Designing a minibinder against cytochrome c

The target was cytochrome c from Bdellovibrionota.

Target sequence: MKLFKTAIFMLLLAFSVYASESSPTLKSVMKGLGDSVDELNRGIFYEDFKVIETAAHKIANHPKPKTQLPIVVKTLKERMAKFKSFDSKVHDSAAEIVELARKQDLNSIMEKHTVIMNNCVACHTQFRSEISQALSSFSKNTKAK

Starting binder sequence: MTELEEMKEQMERVMEEVDDPEELEELIEMYRDWLEDDDDDDEEITEVLEEMLEEVKRRRRRQ

All structures and outcomes here came from computational predictions, and none was measured.

1. The first mutant swapped binder Glu6 to Arg and Asp37 to Thr. Glu6 had hydrogen-bonded to target Thr67, and Asp37 had formed a salt bridge with target Lys84. The calculation disfavored the pair against the starting baseline. No reliable complex emerged; removing two acids near a lysine-rich surface may have hurt.

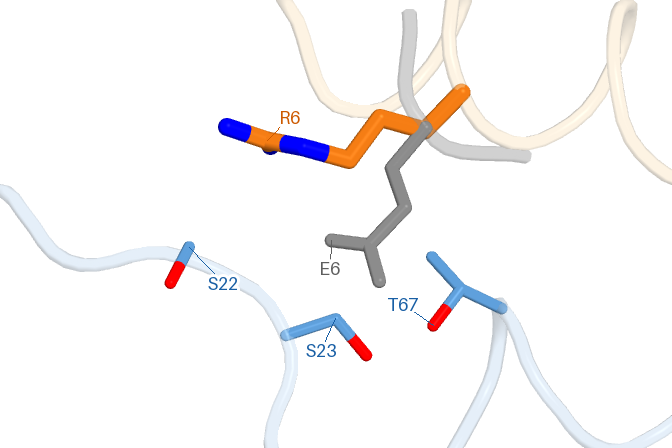
Binder Glu6 to Arg near target Ser22, Ser23 and Thr67, with the old side chain gray, the new one orange and target residues blue. Here and below, any dashes link polar atoms that lie close in one sampled model; some don't hold up in repeat predictions, and the text doesn't count them.

2. Binder Met30, which lay against target Val73 and Lys77, was swapped to Ile. Predicted binding was essentially unchanged, so the baseline stayed. Ile kept both contacts and added target Met80, suggesting that another hydrophobic side chain served about equally well.

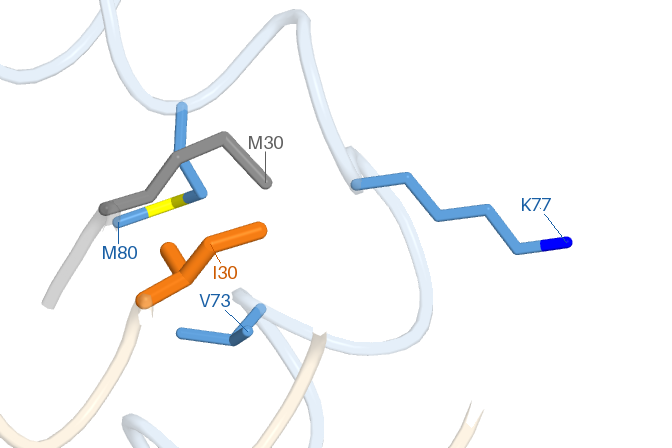
Binder Met30 to Ile, with target Val73, Lys77 and Met80.

3. Binder Glu17 to Tyr replaced a residue that paired with target Lys74 and touched Phe138. The swap was predicted to weaken binding. The binder could not be placed with confidence, perhaps because a neutral ring could not replace the salt bridge.

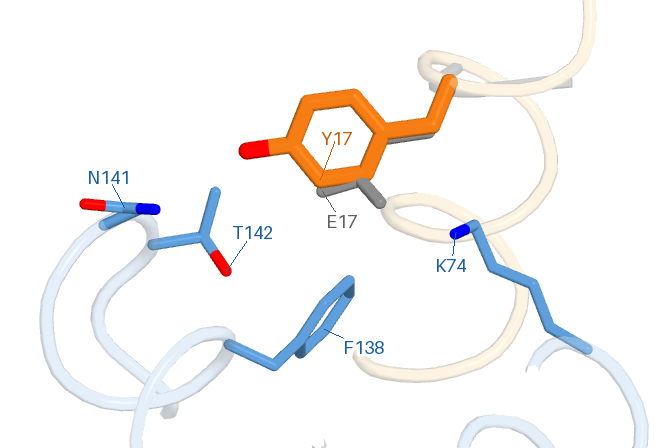
Binder Glu17 to Tyr, with target Lys74, Phe138, Asn141 and Thr142.

4. Next came binder Glu9 to Lys and Asp33 to Phe, at residues that only grazed target Thr142 and Lys84, respectively. This mutant was disfavored by the calculation. Its placement was uncertain, and the faint original contacts explained little, although lost negative charge may have mattered.

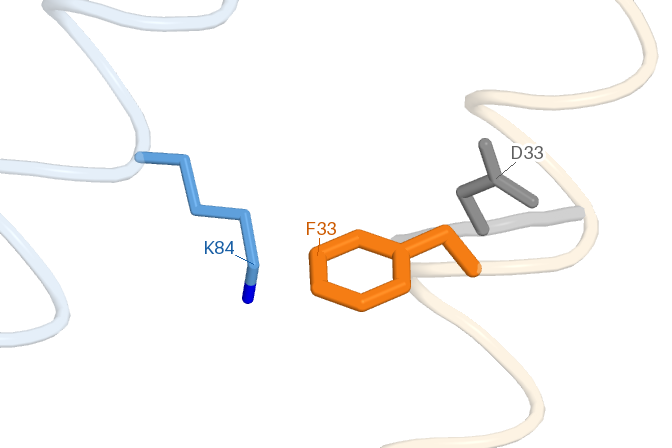
Binder Asp33 to Phe, with target Lys84.

5. Binder Met30, beside target Val73 and Lys77, was now swapped to Glu. The calculation favored this mutant, which became the baseline. Glu30 touched target Val73 and Met80 and formed a salt bridge with Lys84. Since Ile had also reached Met80 without benefit, the charge pairing was the likelier reason.

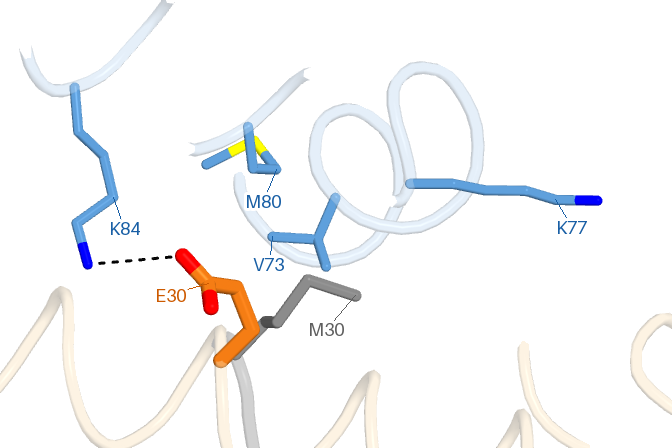
Binder Met30 to Glu, with target Val73, Lys77, Met80 and Lys84.

6. Binder Glu6 to Gln was combined with Asp38 to Ala. Glu6 had hydrogen-bonded to target Thr67, while Asp38, in a loop, had rested against target Lys64. Together they were predicted to weaken binding greatly. No dependable structure resulted, and this mutant alone could not show which lost acid mattered.

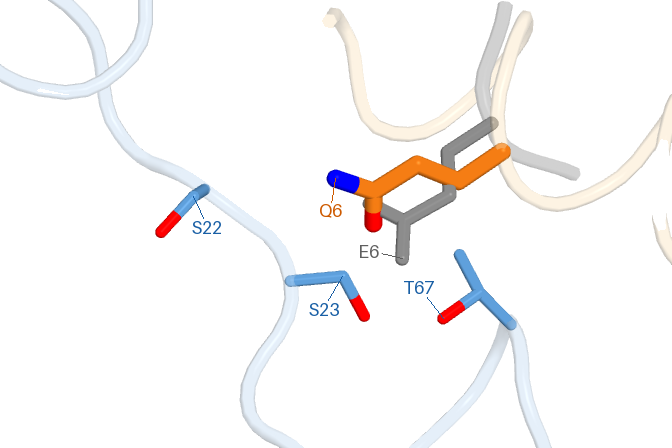
Binder Glu6 to Gln, with target Ser22, Ser23 and Thr67.

7. Binder Leu27 to Asp changed a second-helix residue nestled against target Val73 and Lys74. The calculation strongly disfavored it and found no convincing binding mode. Despite the nearby lysines, this spot probably needed hydrophobic bulk: Asp is short, costly to shield from water and poor at supporting a helix.

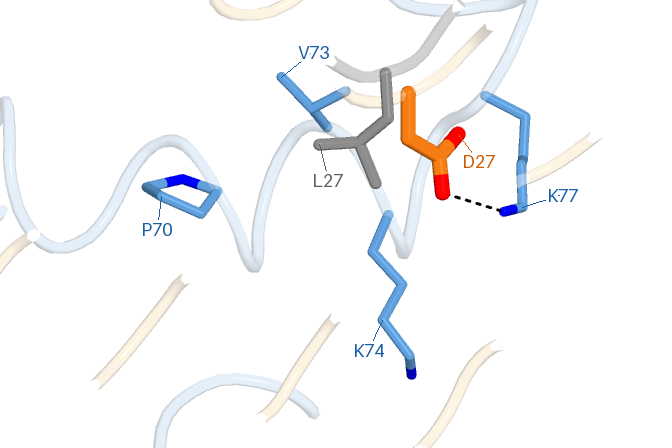
Binder Leu27 to Asp, with target Pro70, Val73, Lys74 and Lys77.

8. Binder Glu23, the salt-bridge partner of target Lys77, was swapped to Arg. Weaker binding was predicted. Arg23 still touched Lys77 but put two positive charges close together, a likely penalty even though binder Asp37 regained its bridge to target Lys84.

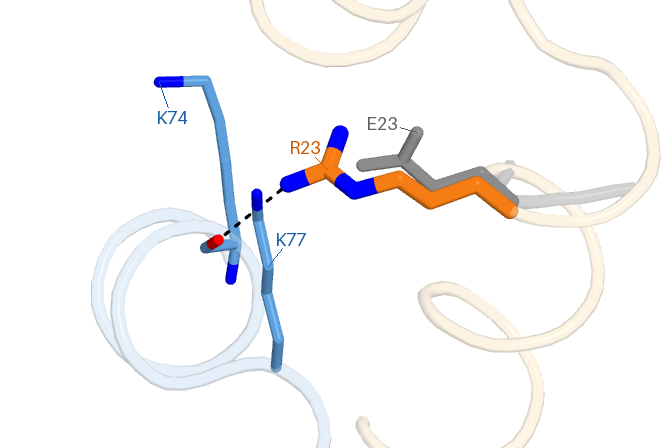
Binder Glu23 to Arg, with target Lys74 and Lys77.

9. This mutant carried binder Val14 to Lys and Tyr31 to Phe. Val14 had touched target Pro70, Lys74 and Phe138; Tyr31 had covered target Leu69 and Pro70 and hydrogen-bonded to the Lys66 backbone. The pair was heavily disfavored by the calculation. No trustworthy complex was obtained. Either a positive charge in a largely nonpolar spot or the missing hydroxyl could have been responsible.

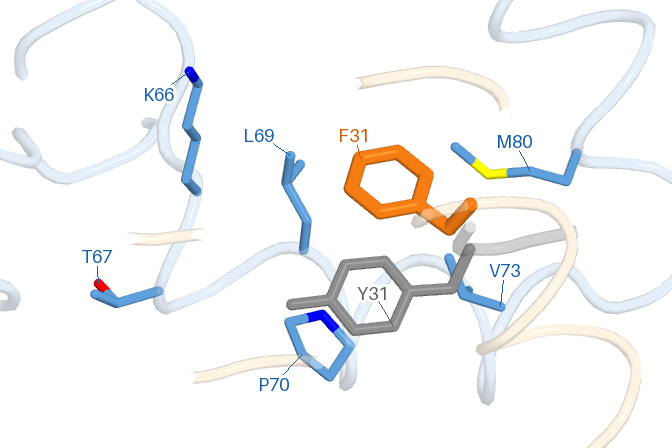
Binder Tyr31 to Phe, with target Lys66, Thr67, Leu69, Pro70, Val73 and Met80.

10. Binder Trp34 to Met replaced a large ring that touched target Lys64, Leu69, Met80, Phe83, Lys84 and Asp87. The swap was predicted to strengthen binding and joined the baseline. Met34 retained only Leu69, Met80 and an existing backbone hydrogen bond to Lys64. The reduced contacts did not explain the gain, though a flexible side chain may have fitted this hydrophobic patch more easily.

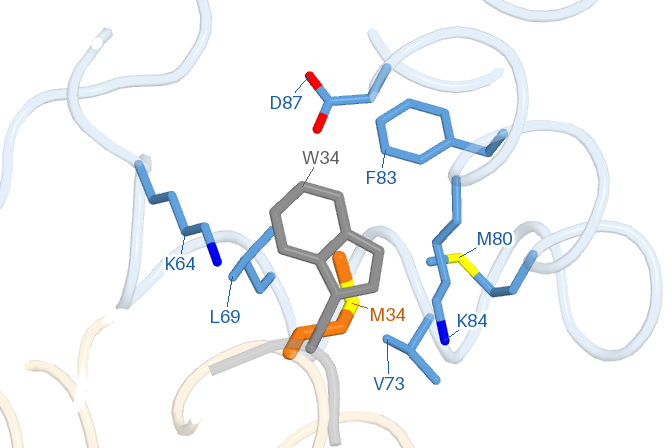
Binder Trp34 to Met, with target Lys64, Leu69, Val73, Met80, Phe83, Lys84 and Asp87.

11. Binder Gln10 to Val came with Asp37 to Gly. Gln10 had only brushed target Thr67, Ile71 and Phe138, and Asp37 by then paired with target Lys64. The calculation favored the mutant, and both swaps were carried forward. Val10 settled against target Pro70, Ile71 and Phe138, while Gly37 hardly reached Lys64. Binder Asp39 gained a bridge to target Lys66, and binder Val14 lost contact with target Pro70 and Lys74. Better hydrophobic packing was a plausible cause, but neither swap was tested alone.

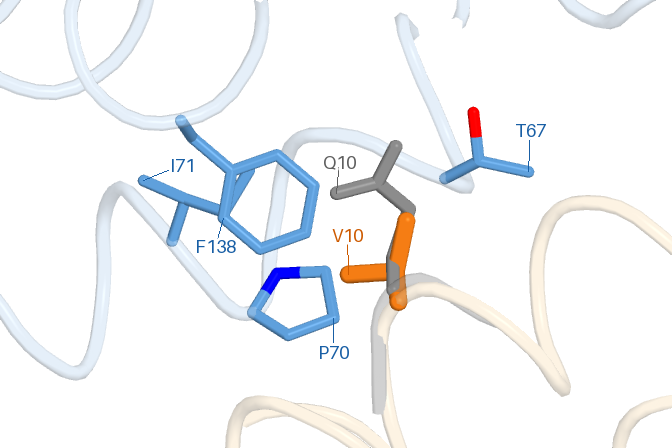
Binder Gln10 to Val, with target Thr67, Pro70, Ile71 and Phe138.

12. Binder Asp42, a loop residue salt-bridged to target Lys66, was swapped to Asn. The calculation showed no clear preference, and the baseline was kept. Asn42 hydrogen-bonded to Lys66, while binder Asp40 replaced Asp39 in bridging to that lysine, so neighboring acids seemed able to compensate. Binder Glu3 also lost its hydrogen bond to target Ser23.

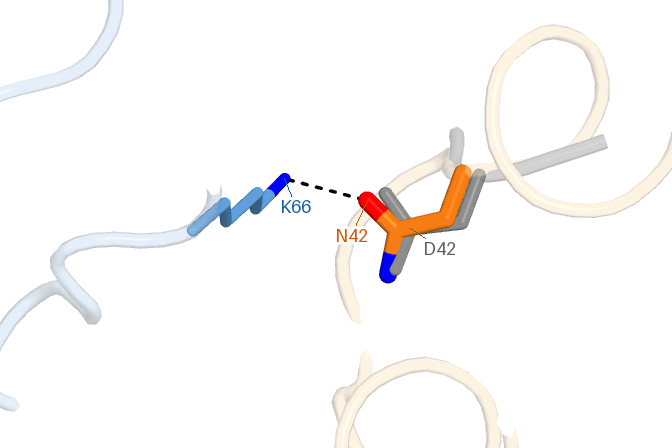
Binder Asp42 to Asn, with target Lys66.

13. Binder Glu6 to Gln was paired with Glu9 to Arg. Glu6 had hydrogen-bonded to target Thr67 and the Ser23 backbone; Glu9 had no lasting target contact. Predicted binding stayed about level, and neither swap was adopted. Gln6 kept the Ser23 bond and touched Thr67 without bonding to it, while Arg9 remained unengaged. Neither acid appeared essential here.

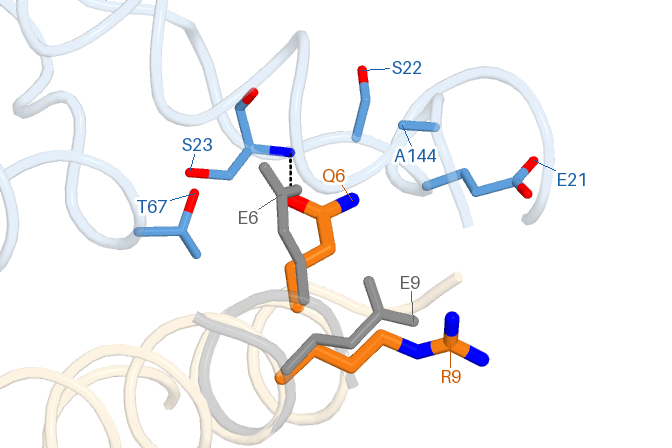
Binder Glu6 to Gln and Glu9 to Arg, with target Glu21, Ser22, Ser23, Thr67 and Ala144.

14. Binder Arg62 to Ala altered a third-helix residue with no persistent target contact. The swap was neutral in the calculation and was left out. Ala62 made no steady contact either, as expected far from the interface.

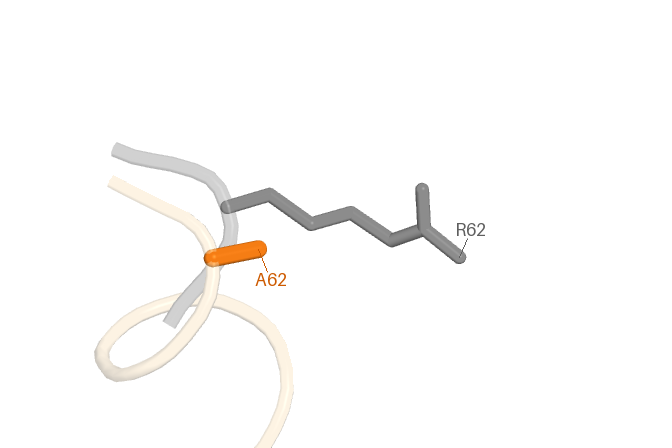
Binder Arg62 to Ala, with no target residue close enough to be drawn.

15. Binder Val10, seated against target Pro70, Ile71 and Phe138, was swapped to Glu. This was predicted to weaken binding sharply. Glu10 touched only target Thr67. Binder Val14 picked up target Pro70, Ile71 and Lys74, but binder Arg13 lost its hydrogen bond to the target Phe138 backbone and its contact with Asn141. The nonpolar patch apparently suited Val, tolerated the original neutral Gln and accommodated a charge poorly.

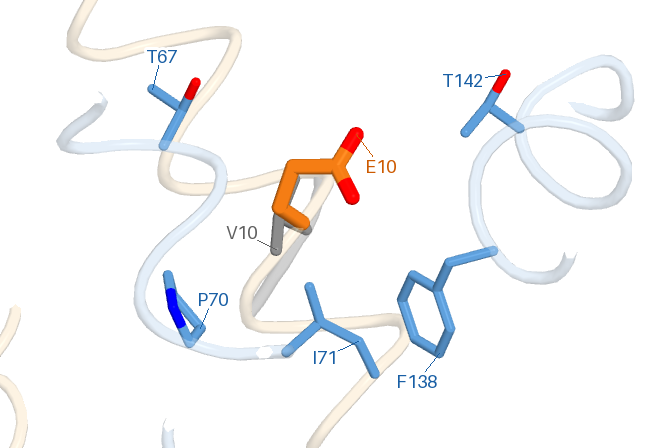
Binder Val10 to Glu, with target Thr67, Pro70, Ile71, Phe138 and Thr142.

16. Binder Glu6 to Gln returned with Asp33 to Ser. Glu6 had bonded to target Ser23 and Thr67, whereas Asp33 had no stable partner. The calculation neither favored nor disfavored the pair, leaving the baseline in place. Gln6 again lost only the Thr67 hydrogen bond, and Ser33 skimmed target Lys84, apparently too lightly to matter.

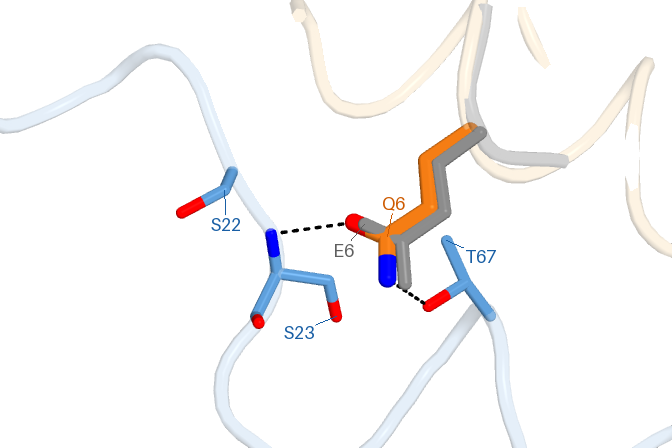
Binder Glu6 to Gln, with target Ser22, Ser23 and Thr67.

17. Binder Glu6 to Gln, at that same contact with target Ser23 and Thr67, was combined with Lys57 to Arg, outside the interface. Predicted binding hardly moved, and the baseline stood. Gln6 touched Thr67 but lost both hydrogen bonds, and Arg57 found no steady partner. This repeated tolerance of Gln6 pointed toward Asp38 to Ala as the problem in mutant 6, although the baseline had since changed.

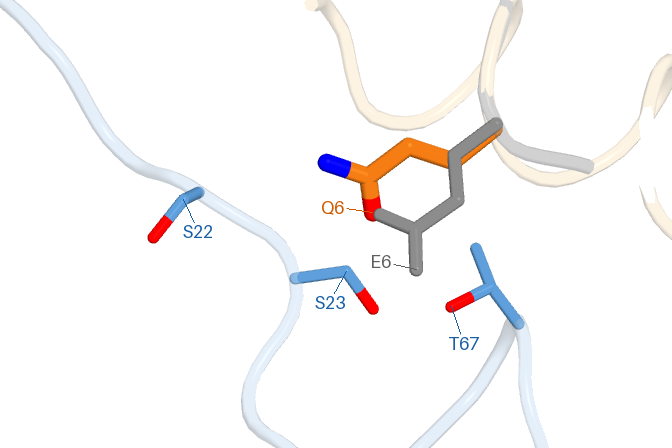
Binder Glu6 to Gln, shown beside target Ser22, Ser23 and Thr67.

The best design overall was mutant 11, carrying Gln10 to Val, Met30 to Glu, Trp34 to Met and Asp37 to Gly. Its interface was modelled confidently, and it was predicted to bind far better than the starting design.

Final binder sequence: MTELEEMKEVMERVMEEVDDPEELEELIEEYRDMLEGDDDDDEEITEVLEEMLEEVKRRRRRQ

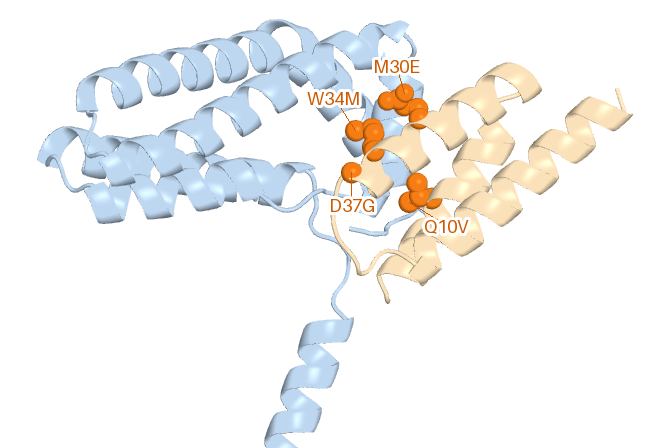
The whole final complex, with the target pale blue, the binder pale orange and side chains that differ from the start as orange spheres.

For this target, the predictions favored a hydrophobic center bordered by acids. The center called for nonpolar binder side chains: Val10 against target Pro70, Ile71 and Phe138, Leu27 against target Val73 and Lys74, and Met rather than Trp at 34 against target Leu69 and Met80. Binder Tyr31 and Arg13 supplied hydrogen bonds to the target backbone, though neither was tested alone.

Around the center, the predictions favored binder Glu17, Glu23 and Glu30 opposite target Lys74, Lys77 and Lys84, respectively. The binder's acidic loop met target Lys64 and Lys66, with Asp38 possibly important and Asp42 replaceable by Asn. Binder position 6 accepted Glu or Gln, and swaps at 57 and 62 made little difference. The changes to avoid, by these predictions, were acids at hydrophobic binder positions 10 and 27, Tyr at 17, and a positive charge at 23 facing a target lysine.